Mutating a minibinder against a DUF192 domain-containing protein

The target is a DUF192 domain-containing protein from Actinomycetota, or possibly one domain of it.

Target sequence: MGAPQEFEPIWLVSKGNVLASGVRTVTRAQRRRGLMGVAVIEQPLVLQPCNWVHTIGMKATIDVAYVASNNIVIQTATMKPWRVGARIPATALIIEAAAGSFERWNLRVGDEVEVRHVER

Starting minibinder, 71 residues: SKERQLEIFIEVIDELQDEDPEKLEKYAKLFGKYYRKNAKFDKDEFLQAVREELGDEEFAEELKKAFDEFN

This is the structural model for those sequences.
Amino acid sequence: MGAPQEFEPIWLVSKGNVLASGVRTVTRAQRRRGLMGVAVIEQPLVLQPCNWVHTIGMKATIDVAYVASNNIVIQTATMKPWRVGARIPATALIIEAAAGSFERWNLRVGDEVEVRHVER
Amino acid sequence: SKERQLEIFIEVIDELQDEDPEKLEKYAKLFGKYYRKNAKFDKDEFLQAVREELGDEEFAEELKKAFDEFN
């Protein structure tokens, strides 16, 4: 038994701009759960390390970005609940966000996105 | 419980990461249909749908074993 682990607070940074504040998974259990059961997604979640995603058990449609180890977005998708994502072997981390987030952030395939730790 | 059956299904899907994602999505959609249908999840009804609607006796049996083993 251990105390519940807090998520790591992070900023998503691209092209010199902070796109959003959010959290990164710390444990395997957090990575497996993702945003399952969450009806209103208020901040992005970074799954790291992770190279595959599904929305089984999700309550909301999400935007998903597959990001390579060089911080380049290699693919994005909007995923309804109860779907299985593409397999993209080069993926080092996955960003899950409220549907429409990547459009709002102007984050596209080929863009750099950095997950920056936030000191508390 | 219904949430337990969801957990078992996710475990099985995770073990099948080598399978075609489109095929796995068909299973996920079908499971989701029966998961949302009633307050109580009828696993036998779902398994029959896997056999009849998806034509997949082998997967239906694999799921049945998992549901039986982990409940």
């Amino acid at each position: 038994m251990g105390a519940p682990q807090e998520f790591e607070p992070i900023w998503l940074v691209s092209k010199g701009n902070v796109l959003a504040s959010g959290v990164r998974t710390v444990t395997r259990a957090q990575r497996r759960r993702g945003l399952m059961g969450v009806a209103v997604i208020e901040q992005p979640l970074v799954l790291q390390p992770c190279n595959w995603v599904h929305t089984i058990g999700m309550k909301a449609t999400i935007d998903v970005a597959y990001v390579a180890s060089n911080n380049i977005v290699i693919q994005t998708a909007t995923m309804k609940p109860w779907r299985v994502g593409a397999r993209i072997p080069a993926t080092a981390l996955i960003i899950e966000a409220a549907a429409g987030s990547f459009e709002r952030w102007n984050l596209r395939v080929g863009d750099e996105v950095e997950v920056r730790h936030v000191e508390r | 419980s219904k949430e337990r059956q969801l957990e078992i299904f996710i475990e099985v899907i995770d073990e099948l990461q080598d399978e075609d994602p489109e095929k796995l999505e068909k299973y996920a959609k079908l499971f989701g249909k029966y998961y949302r249908k009633n307050a109580k999840f009828d696993k036998d009804e779902f398994l029959q749908a896997v056999r009849e609607e998806l034509g997949d006796e082998e997967f239906a049996e694999e799921l049945k074993k998992a549901f039986d083993e982990f409940n």

The target's site lies mostly in loops and includes Trp52, His54, Ile56, Trp82 and Val84, along with Arg32, Arg83 and Arg87. The binder meets it with helices 1 and 2 and their connecting loop. Every structure and binding effect here comes from computation, not measurement.

1. What happens on changing Phe31 to Tyr in the binder's helix 2, where the ring rests against target Trp82? Prediction: the modelled interaction is essentially unchanged, and Phe stays. Tyrosine also meets Trp82, so its hydroxyl appears tolerated but adds little.

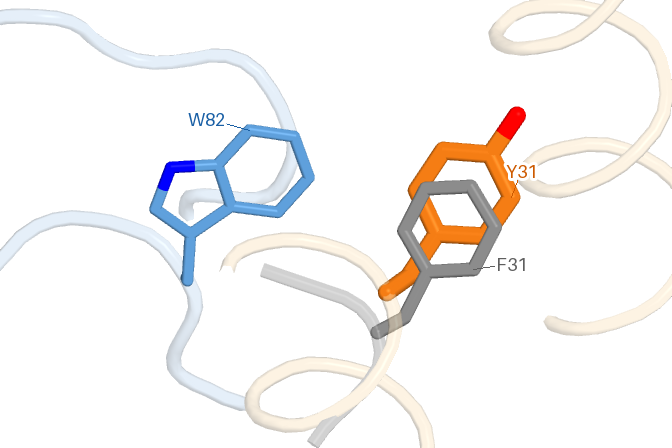
Phe31 to Tyr beside target Trp82, with the old side chain gray, the new one orange and target residues blue. Only one of the repeated predictions is pictured each time, with dashes for its possible hydrogen bonds; the description keeps to bonds found in a majority of the models.

2. The binder's Glu11, in helix 1, forms a salt bridge with target Arg32. What comes of Glu11 to Trp? Prediction: computed binding holds level, so Glu remains. Tryptophan only grazes Arg32. New contacts, including a salt bridge from binder Asp14 to target Arg28, may offset the lost pairing.

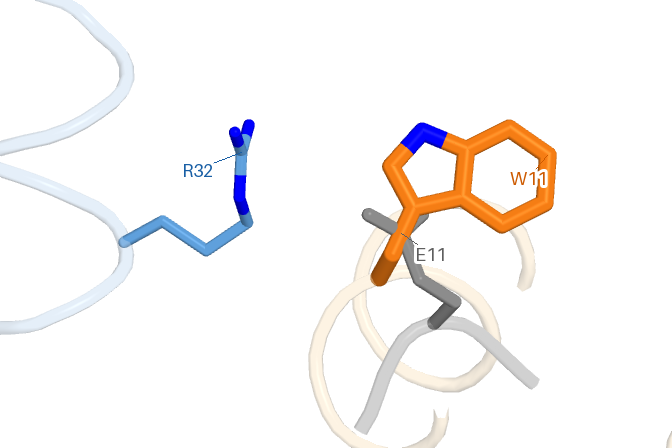
Glu11 to Trp, with target Arg32.

3. Does shortening Ile13 to Val matter, where helix 1 touches target Ile56? Prediction: this is a poorer predicted binder and is dropped. Valine contacts both Ile56 and Trp52 of the target, while binder Leu24 loses Trp52. The smaller side chain probably fills this hydrophobic patch less well.

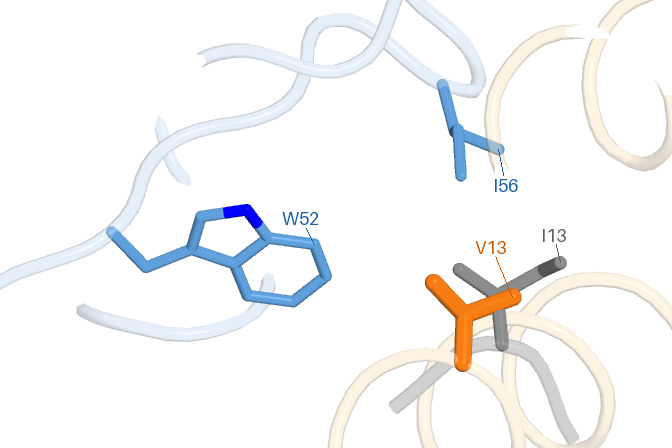
Ile13 to Val, with target Trp52 and Ile56.

4. How about Phe31 to Glu, exchanging the ring against target Trp82 for an acid? Prediction: the mutation is computed to be unfavorable, and Phe is retained. Glutamate still reaches Trp82, and binder Glu7 gains a salt bridge to target Arg33, but a carboxylate likely suits the indole less than either aromatic ring does.

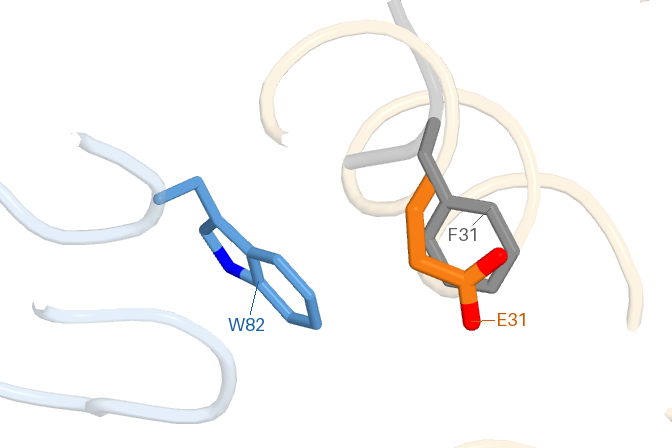
Phe31 to Glu, with target Trp82.

5. What should we expect from Gln5 to Leu, at a helix 1 position with no lasting target contact? Prediction: the modelled interaction gets stronger, and Leu5 enters the working design. Leucine makes no steady contact either, though binder Ile10 now meets target Met36. That contact also appears in rounds 2 and 4 without a gain, so the contacts leave this result unexplained.

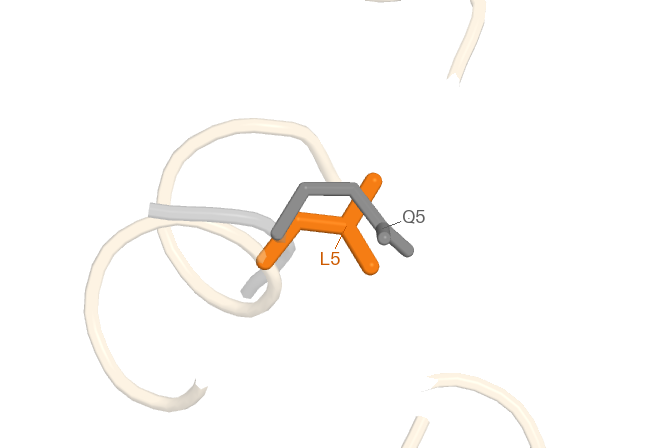
Gln5 to Leu, with no target residue near enough to draw.

6. In helix 1, Asp14 makes a salt bridge with target Arg32 and a hydrogen bond to target His54. How does Asp14 to Phe fare? Prediction: it is predicted to impair binding and is set aside. The ring lies against target Arg32, Trp52 and His54, but this packing apparently cannot repay the lost polar interactions.

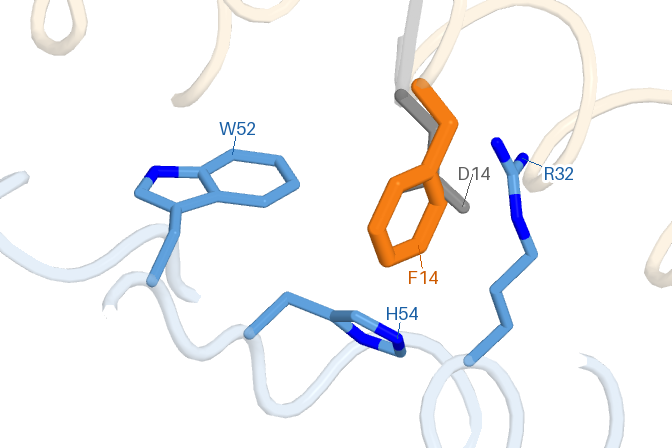
Asp14 to Phe, with target Arg32, Trp52 and His54.

7. Helix 2 also leans on target Trp82 through Tyr35. What does Tyr35 to Arg do? Prediction: the modelled interaction gets much weaker, so Tyr stays. Arginine keeps the contact, but a flexible cation may be a poor substitute for a ring, especially facing an arginine-rich site.

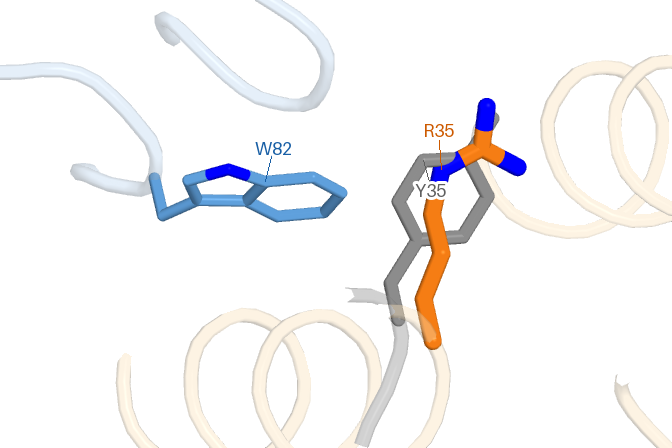
Tyr35 to Arg, with target Trp82.

8. Glu25, in helix 2, touches target Arg83 and Val84 and hydrogen-bonds to the Val84 backbone. What follows from Glu25 to Ser? Prediction: computed binding is about the same, and the mutation is not adopted. Serine preserves the hydrogen bond and the Arg83 contact. Elsewhere, added packing on target Trp52 and Arg87 may balance lost hydrogen bonds to His54 and Arg87.

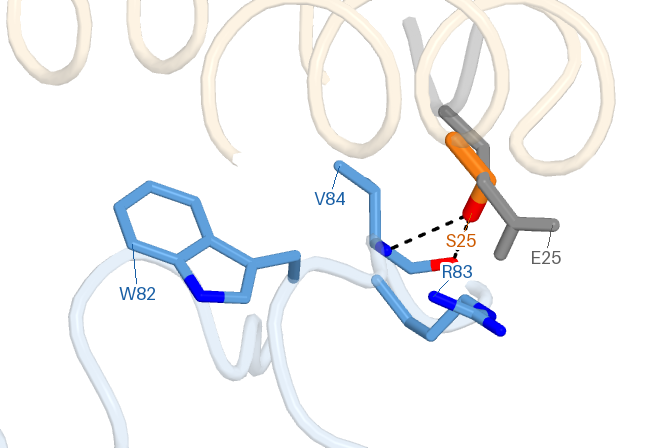
Glu25 to Ser, with target Trp82, Arg83 and Val84.

9. What of Asp18 to Met, in the binder's loop, where aspartate only brushes target Arg87? Prediction: this is a far poorer predicted binder, and Asp is kept. Methionine finds no steady partner, binder Ile13 loses target Ile56, and binder Asp14 loses its bond to target His54. The acid may help position the loop and neighboring helix.

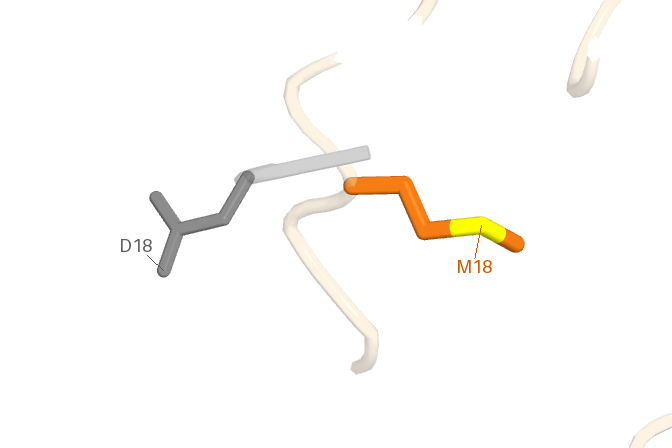
Asp18 to Met, with no target residue near enough to draw.

10. Suppose we reverse a charge with Asp14 to Arg, replacing the partner of target Arg32 and His54. Which way does it go? Prediction: the mutation is computed to be favorable and joins Leu5 in the working design. Arginine lies against target Trp52 and Arg32, despite the latter's like charge. Binder Ile13 gains Trp52, and binder Asp18 forms a salt bridge with target Arg87. Together these plausibly outweigh the repulsion and the contacts lost.

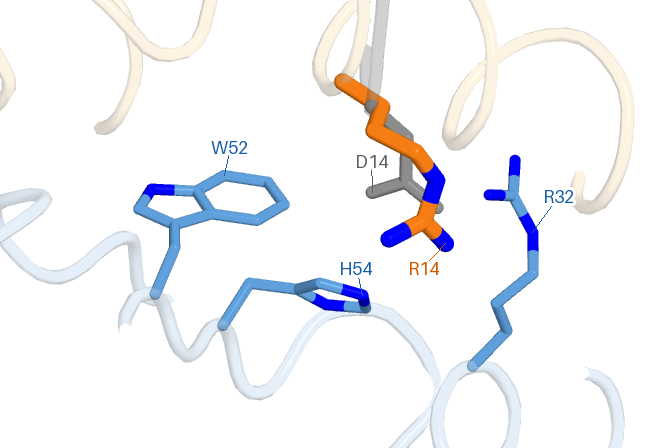
Asp14 to Arg, with target Arg32, Trp52 and His54.

11. Ala28, in helix 2, sits against target Ile56. What is the effect of adding a hydroxyl, Ala28 to Ser? Prediction: it is predicted to impair binding severely, so Ala remains. Serine keeps Ile56 and hydrogen-bonds to the target's Trp82 backbone, but binder Glu25 loses its bond to target Val84. A polar group in this snug spot may cost more than its new bond returns.

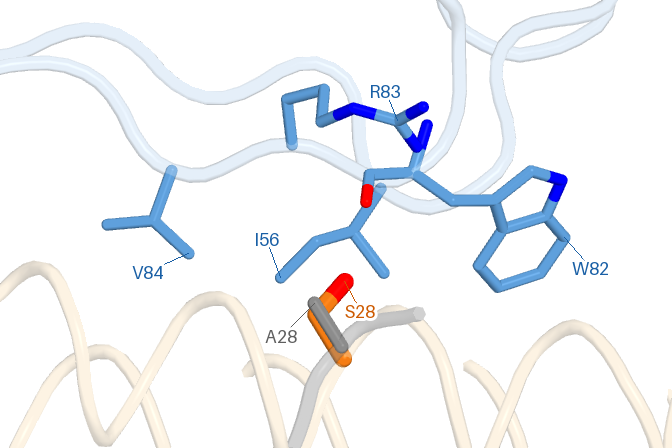
Ala28 to Ser, with target Ile56, Trp82, Arg83 and Val84.

12. How does Arg14 to Lys compare, given that arginine rests on target Arg32 and Trp52? Prediction: the modelled interaction gets far weaker, and Arg stays. Lysine touches Trp52 and remains near the charge of Arg32 without packing against it. This suggests that arginine's flat guanidinium group matters beyond its charge.

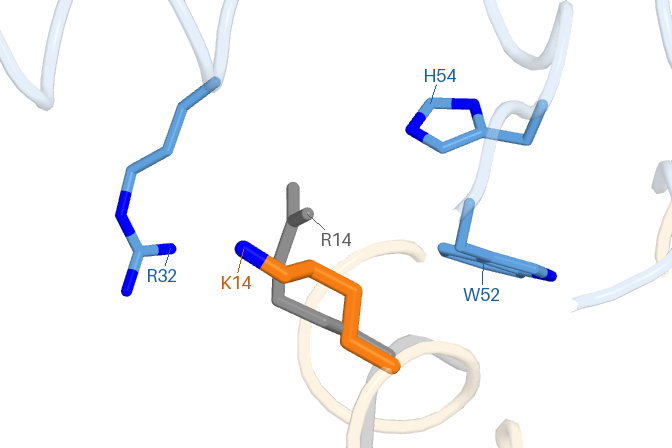
Arg14 to Lys, with target Arg32, Trp52 and His54.

13. Binder Glu25 now touches target Arg83 and bonds to the Val84 backbone. What about Glu25 to His? Prediction: it is computed to be strongly unfavorable and is discarded. Histidine retains both interactions and adds packing on Val84, so the contacts do not explain the drop.

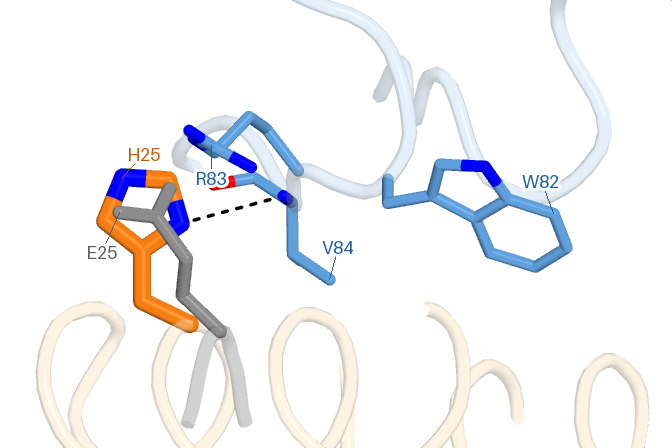
Glu25 to His, with target Trp82, Arg83 and Val84.

14. Starting from those same glutamate contacts, what does Glu25 to Ser do with Arg14 present? Prediction: it gives a better predicted binder, which becomes the working design. Serine keeps both interactions, while binder Ile13 gains target Val84 and binder Pro21 gains target Gly85. A small side chain may let the helices settle closer. The same mutation is neutral in round 8, so its benefit appears to depend on Arg14.

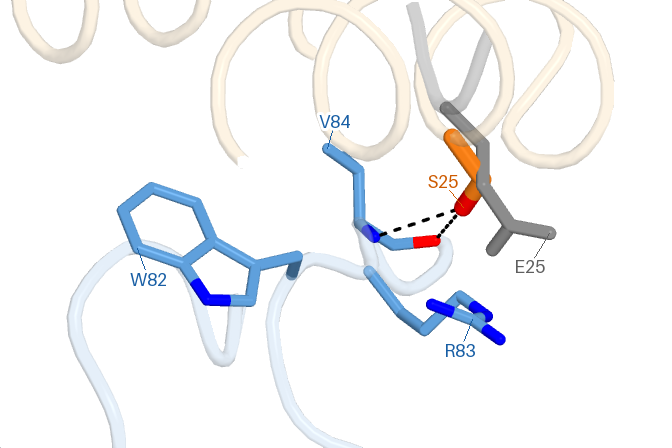
Glu25 to Ser, with target Trp82, Arg83 and Val84.

15. And Leu6 to Pro, where helix 1 contacts target Trp82? Prediction: the modelled interaction gets weaker, so Leu is retained. Proline gives up Trp82 and only skims target Ile56, which binder Ile13 loses and Phe31 gains. Lost packing and proline's tendency to distort helices could both contribute.

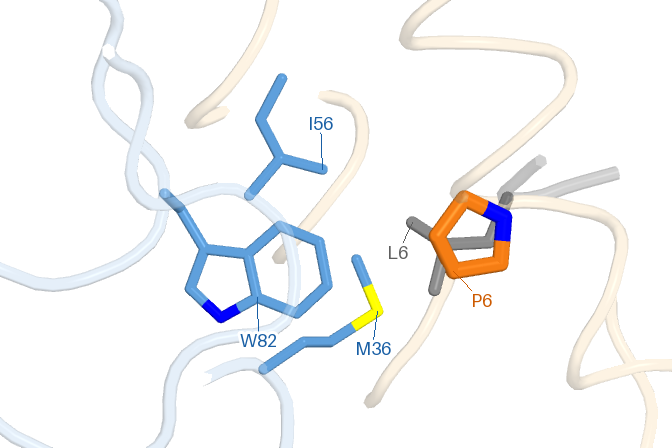
Leu6 to Pro, with target Met36, Ile56 and Trp82.

16. What happens with Tyr35 to Phe, which removes the hydroxyl from a ring touching target Trp82? Prediction: computed binding hardly moves, and Tyr stays. Phenylalanine makes the same contact. Taken with round 7, this points to the ring as the useful feature.

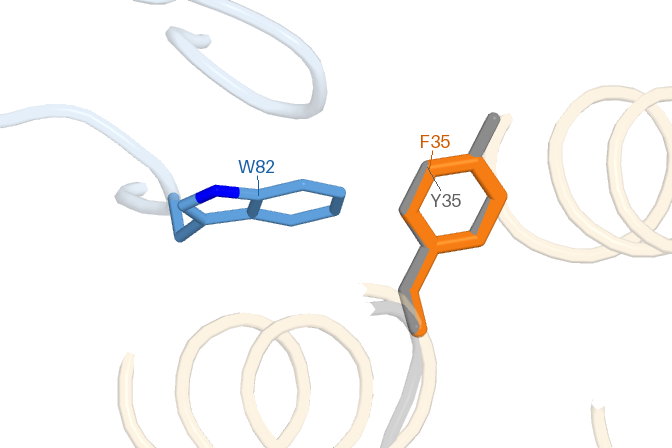
Tyr35 to Phe, with target Trp82.

The best design is that of round 14, carrying Gln5 to Leu, Asp14 to Arg and Glu25 to Ser. It is a far better predicted binder than the start, and its interface is modelled with confidence.

Final sequence: SKERLLEIFIEVIRELQDEDPEKLSKYAKLFGKYYRKNAKFDKDEFLQAVREELGDEEFAEELKKAFDEFN

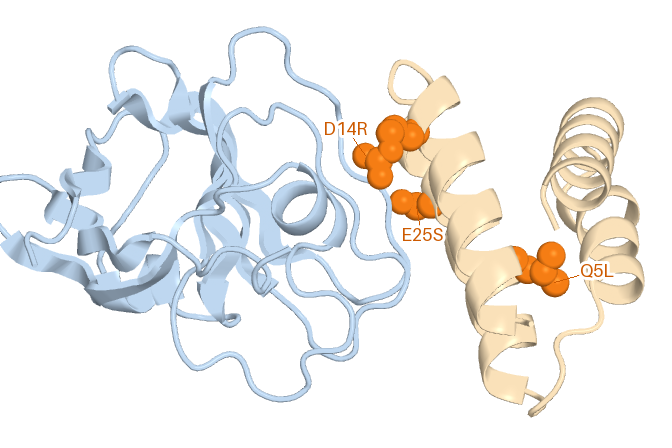
The final complex, with the target pale blue, the binder pale orange and the side chains that differ from the start as orange spheres.

What does this target want? The predictions favor hydrophobic cover for its Ile56 and Trp82. Binder Phe9, Ile10, Ile13 and Ala28 meet Ile56, while Leu6 and aromatic rings at 31 and 35 meet Trp82. Around that core, they favor Arg14 against target Trp52 and Arg32, Asp18 paired with target Arg87 and, once Arg14 is present, a small serine at 25 bonded to the target's Val84 backbone. Leucine is preferred at 5 without steady contact.

The predictions argue against charged replacements for the rings at binder positions 31 and 35, a shorter side chain at 13, a hydroxyl at 28 and proline at 6. They also disfavor Phe or Lys at 14, Met at 18 and His at 25.